Editing a nanobody against DinB

The site on the bacterial damage-inducible protein DinB poses a mixed chemical problem. Its helices and loops set nonpolar side chains among charged groups and exposed backbone, so a binder has to cover greasy surface without stranding polar atoms. Every structure and effect on binding here comes from computation, not experiment.

Target sequence: MGWCMTTTMSDRFRVWYDYERDCNAKTMTMLESVPRQRRAEPDYPRACAKFAHMVAARWMWLHRLGGIDDRPETRDWVPGDGTVDEIRPHVQRVEAAWSEYLSGVSDDQLARSLEWVGPDGTRRRWAIEELLVQVFGHAWYHRGQIATLVADLGGQAIDTDYIFWSRPEVVG

Starting nanobody: EVQLVESGGGLVQAGGSLRLSCVASGIKVAYFTFAWYRQPPGNERDWVATIDIDRTLYADSVKGRFTVSRDNAKNTLYLQMNSLEPEDTATYYCWDNLLEIWGQGTLVTVSS

Structure prediction before any mutation:
């Protein structure tokens, strides 16, 4: 008996976040697949910085959502131009914080709005549901950029498509 | 504690150039979105420019004349202002998008 109740939107984001954690592990693996002799090329630190940006963006949005109690002390959130080894503990911490936030989120909270100022200086308002789509979808955007840079540097891009993680049932 | 401290304002003649600095502490400029705003005398605060990891954005009034940049090692943002006009006279503020924290501002006066 697989489905006995309607899946809530909050449950959908909890499942989506399991996928996001799997994608973070794959992203670190593909960055580490770049040959050592190519890591001095500018595109390698650029790819690492895009991953660090994803971690920083996750902290930024979690703070805006009220999912962490203290104001971010960003000096220790994400290493500067560090390696994957320097970024990895930051990934572990942000993933734990997001899992805790998502464990307590309800559909009523998702329907509420949050206001912030966008990158063009305009004040914006969205339902929190839309913000979570942006937060997780933003990672797809940057993972695509990272995969391309890794491949161009002679590394092995790893497929992070949702369908390969979700493993839909084989029928027939 | 997050702080933003602007400097580099002053008096400059029309057609001149000036570079403003914003030194950040408690937040890394490399990973977050920051903006410059300005408040002309007797007017509201206007957005000038934004810097993000992948892009920079500019208000139409400053495109081609102003450039925003950063030095991650010094944790500092810059606003390079070229071809200054008297209409650019304002107090310029650095702003952090994450916490919505403002600096204290630096006055730029452009004389004709």
């Amino acid at each position: 008996m697989g489905w006995c109740m309607t899946t809530t939107m909050s449950d959908r984001f909890r499942v989506w976040y399991d996928y996001e954690r799997d994608c973070n592990a794959k992203t670190m693996t593909m960055l580490e697949s770049v040959p050592r002799q190519r890591r001095a090329e500018p595109d390698y630190p650029r790819a690492c910085a895009k991953f660090a940006h994803m971690v920083a963006a996750r902290w930024m949005w979690l703070h805006r959502l009220g999912g962490i109690d203290d104001r971010p002390e960003t000096r220790d959130w994400v290493p500067g131009d560090g390696t994957v080894d320097e970024i990895r503990p930051h990934v572990q911490r942000v993933e734990a914080a997001w899992s805790e936030y998502l464990s307590g989120v309800s559909d009523d909270q998702l329907a509420r709005s949050l206001e912030w100022v966008g990158p063009d200086g305009t004040r914006r308002r969205w339902a929190i549901e839309e913000l979570l789509v942006q937060v997780f979808g933003h990672a797809w955007y940057h993972r695509g950029q990272i995969a391309t840079l890794v491949a161009d540097l002679g590394g092995q891009a790893i497929d992070t498509d949702y369908i390969f993680w979700s493993r839909p049932e084989v029928v027939g | 504690e997050v702080q933003l401290v602007e400097s580099g304002g002053g008096l400059v003649q029309a057609g001149g150039s000036l570079r403003l600095s914003c030194v950040a502490s408690g937040i890394k400029v490399a990973y977050f979105t920051f903006a410059w705003y300005r408040q002309p005398p007797g007017n509201e605060r206007d957005w000038v420019a934004t810097i993000d990891i992948d892009r920079t954005l500019y208000a139409d009034s400053v495109k081609g004349r102003f450039t925003v940049s950063r030095d991650n090692a010094k944790n500092t943002l810059y606003l390079q202002m070229n071809s200054l006009e008297p209409e650019d006279t304002a107090t310029y503020y650095c702003w952090d998008n994450l916490l919505e924290i403002w600096g204290q501002g630096t006055l730029v006066t452009v004389s004709s």

Numbering is sequential along each chain, not an antibody scheme. Each variant edits the best nanobody so far, called the template.

Basically, L98A with L99D pushes predicted binding nowhere. In CDR3, L98 rests against target M60 and W77, and L99 against target P72, whereas their replacements only graze the surface. Binder I53 gains target A49, but the contacts do not clearly explain the tolerance. The template stays.

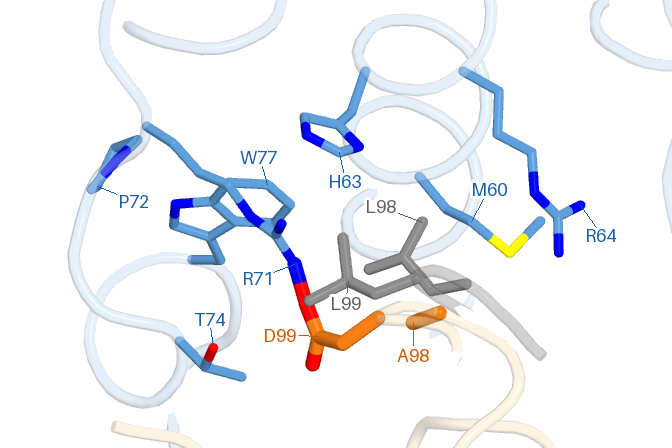
L98A and L99D near target M60, P72 and W77, with old side chains gray, new ones orange and target residues blue. These views use one predicted model apiece and draw its polar contacts as dashes; the text counts only contacts that most of the models share.

Our calculations indicate that I27L, Y31R and L99K together strongly disfavor complex formation. In the template, I27 has no steady contact, Y31 in CDR1 hydrogen-bonds to the backbone of target G80, and L99 meets target P72. The variant cannot be placed reliably, so its contacts are unknown, and it is discarded.

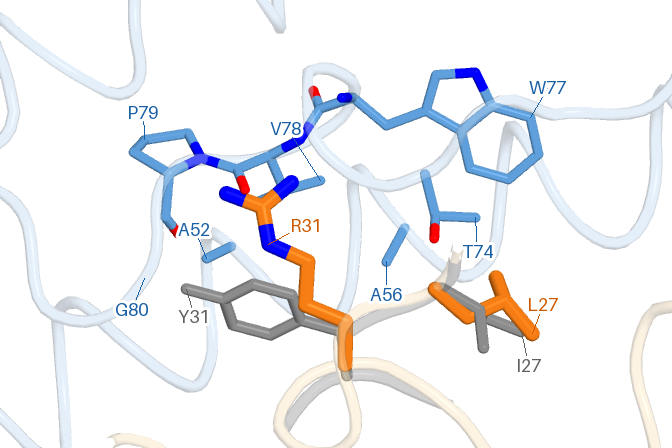
Y31R and I27L, laid onto the template's pose, near target W77, V78 and G80.

Carrying I27L, Y31K and L99F, the binder is expected to attach far less firmly. Again no dependable pose emerges, and the template stays. This variant and the previous one both trade the Y31 ring for a flexible cation, a plausible cause, but both also contain I27L and alter position 99.

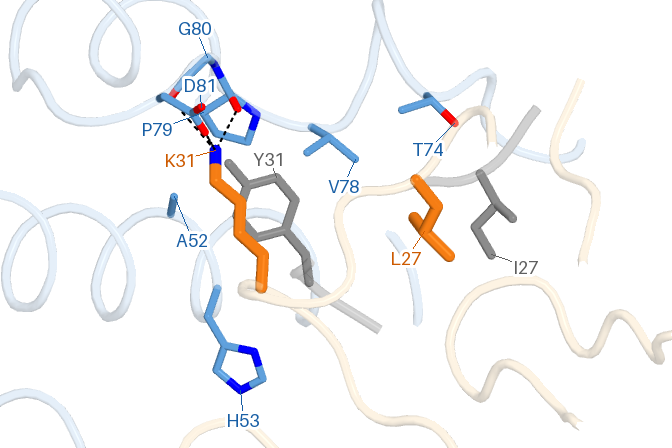
Y31K and I27L near target A52, H53 and G80.

The T50N, D54K variant is one to drop, with far worse predicted binding. In CDR2, T50 hydrogen-bonds to the backbone of target P119, and D54 forms a salt bridge with target K50. Reversing that charge could create repulsion, though the variant's pose is too uncertain to tell.

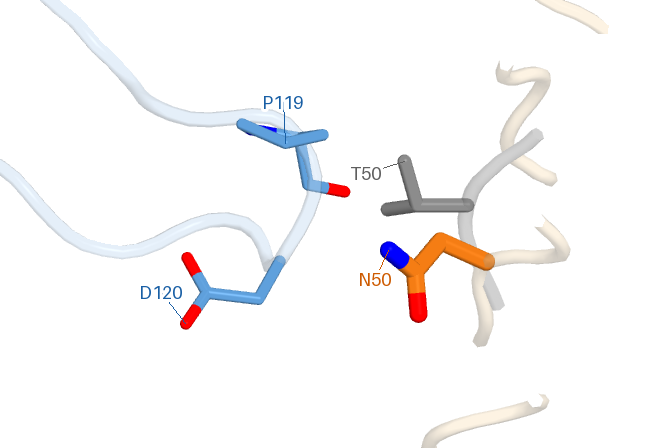
T50N beside target P119 and D120.

Entry for T33D with N97L: a predicted improvement on the template. N97 hydrogen-bonds to target R64. L97 holds that partner through its backbone and adds packing against target P119, which may put a nonpolar side chain to good use. D33 only brushes target H53. Binder L98 exchanges target W77 for A57, and binder L99 loses target P72. Neither edit is isolated, and both enter the template.

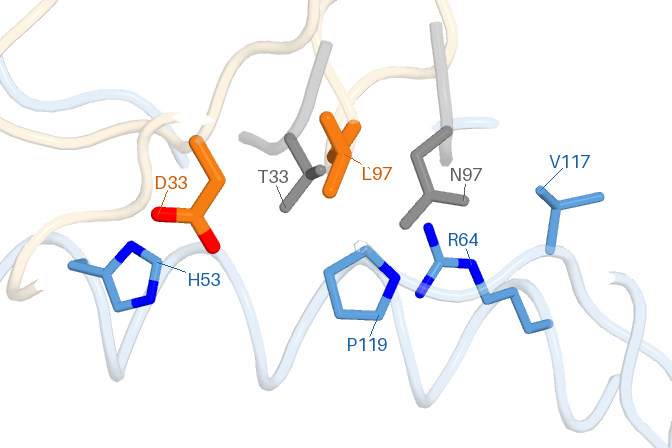
N97L and T33D with target H53, R64 and P119.

Benchmarked against the template, the D33T, L97V, L98P variant ranks lower for computed binding and is dropped. Position 33 stays peripheral. The shorter V97 loses the hydrogen bond to target R64 and the packing on P119, while P98 keeps target M60 and swaps A56 and A57 for W77. Valine and rigid proline may hold CDR3 in a less suitable shape.

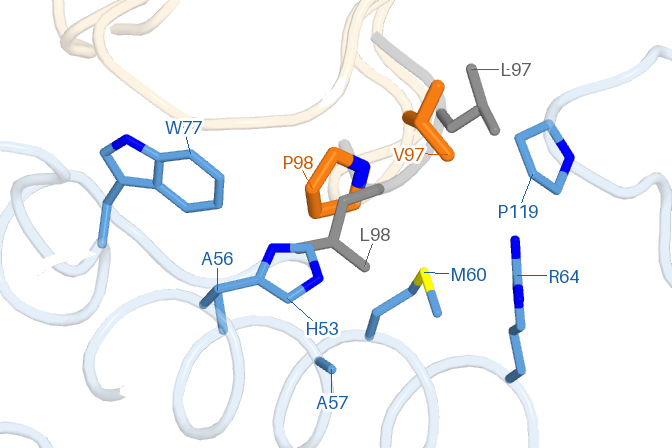
L98P and L97V near target M60, R64, W77 and P119.

Basically, Y31W with L98Y leaves modelled binding about where it is. In this template, Y31 hydrogen-bonds to target H53 and the backbone of G80, D81 and G82. W31 gives up those bonds for broader packing. Y98 keeps leucine's contacts and adds a hydrogen bond to target H53. Gains may offset losses, and the template stays.

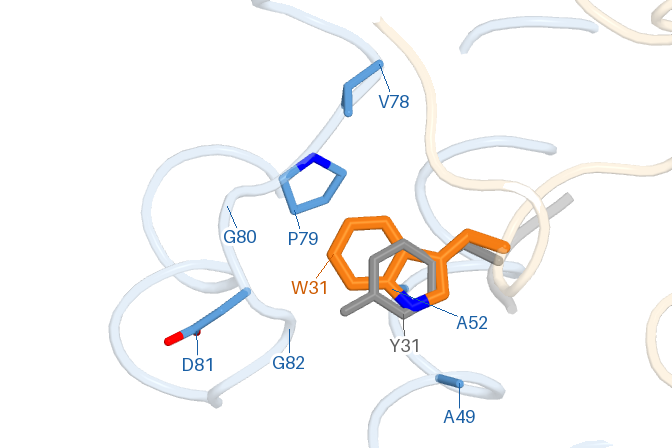
Y31W near target A49, A52 and the V78 to G82 loop.

Our calculations indicate that A30G with L98I is roughly neutral toward complex formation. Position 30 skims target A49 either way. I98 retains target M60 and trades A56 and A57 for W77, apparently one nonpolar patch for another. Binder K28 gains a hydrogen bond to the backbone of target G80. Neither edit is kept.

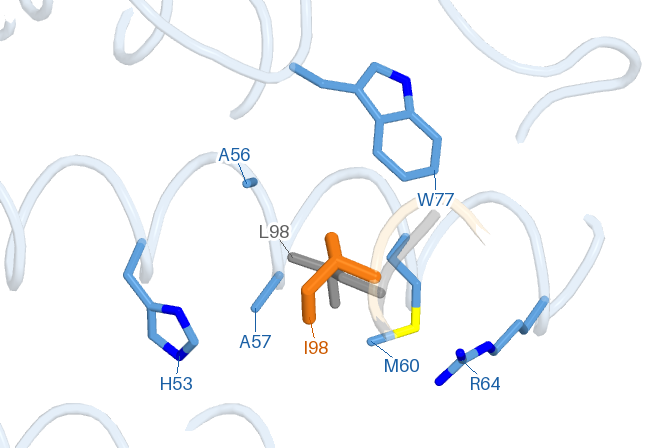
L98I among target A56, A57, M60 and W77.

Carrying I53V and L99M, the binder is expected to attach about as firmly. I53 touches target A49, K50 and H53, while the smaller valine reaches only H53. M99 preserves leucine's contact with target W77 and its backbone hydrogen bond to R71, and also leans on that arginine. Binder K28 again bonds to target G80. The changes may cancel, and the template stands.

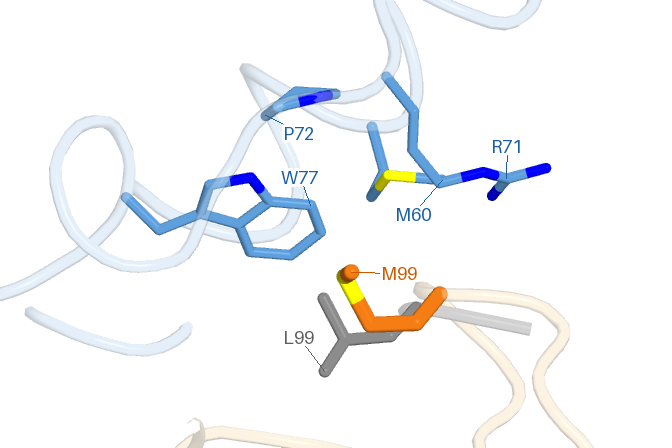
L99M near target R71, P72 and W77.

The K28T, I53E, E100M variant is dropped, with far worse predicted binding. T28 loses a salt bridge to target D81, and M100 loses those to target R64 and R71. E53 abandons isoleucine's packing. The bond from binder Y31 to target H53 also goes, as does binder L57's contact with target P119. Lost charge pairing and lost packing could both contribute.

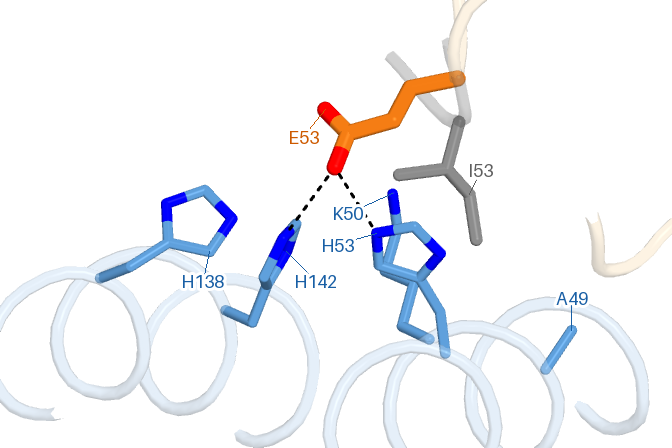
I53E near target A49, K50 and H53.

Entry for D52T with L98I: a computed improvement, and the new template. Position 52 has no steady contact before or after. I98 keeps target M60, exchanges A56 and A57 for H53, and bonds through its backbone to R64. Binder I53 now reaches target H142, and binder D54 hydrogen-bonds to target Y141. Since L98I is neutral alongside A30G, D52T may help by settling CDR2, but it is not tested alone.

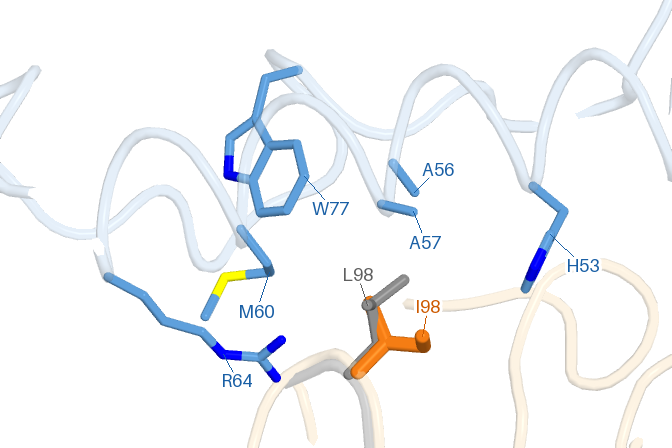
L98I with target H53, M60 and R64.

Benchmarked against the template, the Y31F, L99F variant ranks lower for predicted binding and is set aside. Lacking the hydroxyl, F31 loses the hydrogen bonds to the backbone of target G80, D81 and G82, a likely cost. F99 adds packing on target P72 and E73, but binder F32, W47 and I53 each lose a contact.

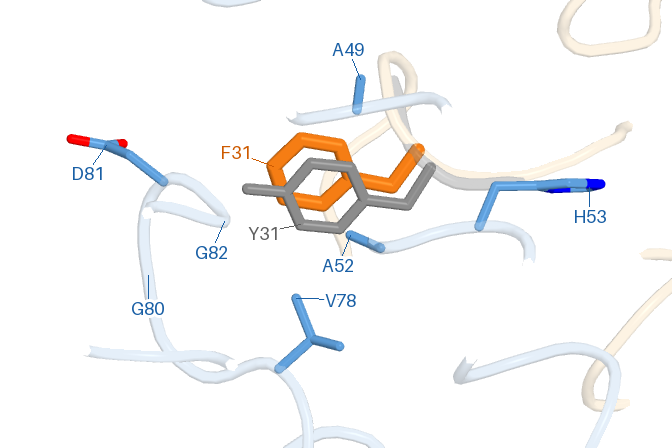
Y31F near target A49, H53, G80, D81 and G82.

Basically, V29I, R55S and L99I together push predicted binding upward, and all join the template. Neither I29 nor S55 holds the target steadily, and their predecessors make little or no contact. I99 gives up the backbone bond to target R71 but adds P72 and E73 to W77. Binder E1, V2 and I27 gain target T74, E73 and W77 respectively. This wider footprint may outweigh some packing lost by binder Y31, F32 and I98.

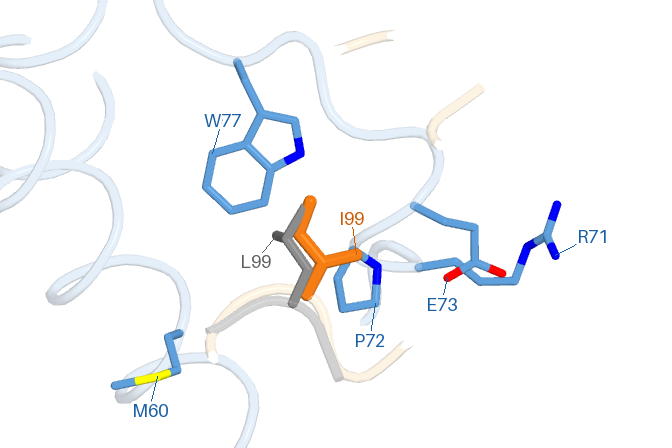
L99I beside target R71, P72, E73 and W77.

Our calculations indicate that K28R with I53V disfavors complex formation, so the template stays. R28 adds a hydrogen bond to the backbone of target G80, but V53 loses target K50 and H142, and binder E1 and V2 lose contacts too. I53V is tolerated earlier alongside L99M, so either its cost depends on context or K28R contributes.

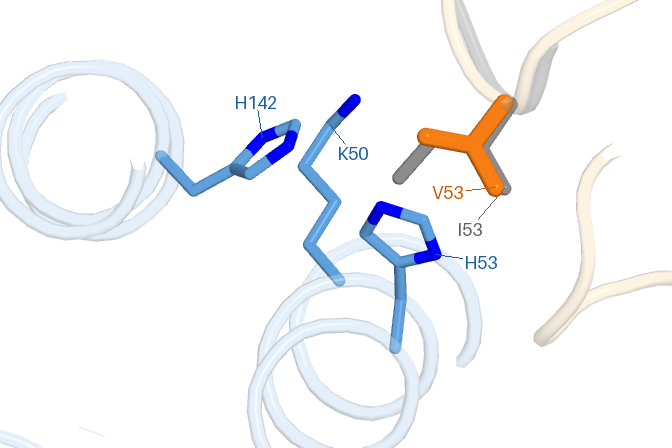
I53V with target K50, H53 and H142.

Carrying Y31L and T50P, the binder is expected to attach far less firmly. L31 keeps some packing but loses tyrosine's hydrogen bonds, here to target H53 and V78. P50 has no hydroxyl to offer target P119 and leaves it altogether. Binder E1, V2 and I27 also shed contacts. Either edit could be responsible, and neither is kept.

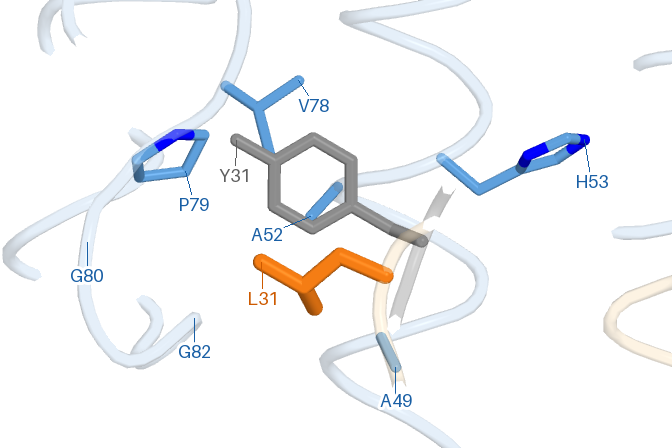
Y31L near target A49, A52, H53 and V78.

The best design carries V29I, T33D, D52T, R55S, N97L, L98I and L99I, and its predicted binding is far better than the starting nanobody's.

Final sequence: EVQLVESGGGLVQAGGSLRLSCVASGIKIAYFDFAWYRQPPGNERDWVATITIDSTLYADSVKGRFTVSRDNAKNTLYLQMNSLEPEDTATYYCWDLIIEIWGQGTLVTVSS

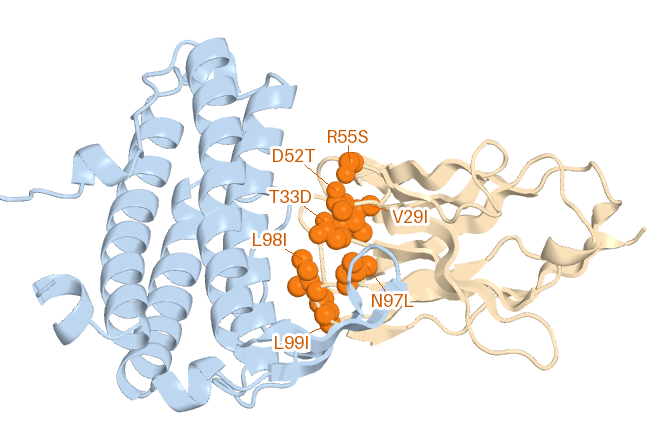
The final complex, with the target pale blue, the binder pale orange and side chains that differ from the start as orange spheres.

The predictions favor aliphatic CDR3 side chains: L97 against target P119, I98 against target A56, M60 and W77, and I99 against target P72, E73 and W77, though positions 98 and 99 tolerate several alternatives. They also favor side chains that both pack and hydrogen-bond to target backbone, namely Y31 at the target loop around V78 and T50 at target P119. Binder I53 covers target K50, H53 and H142, while the binder's acidic D54 and E100 pair with target K50 and R64 respectively.

Because edits come in groups, each preference is an inference. On that footing, the predictions argue against nonaromatic residues or phenylalanine at binder position 31, replacing T50, placing a charge at 53, removing the acids at 54 or 100, and combining valine at 97 with proline at 98.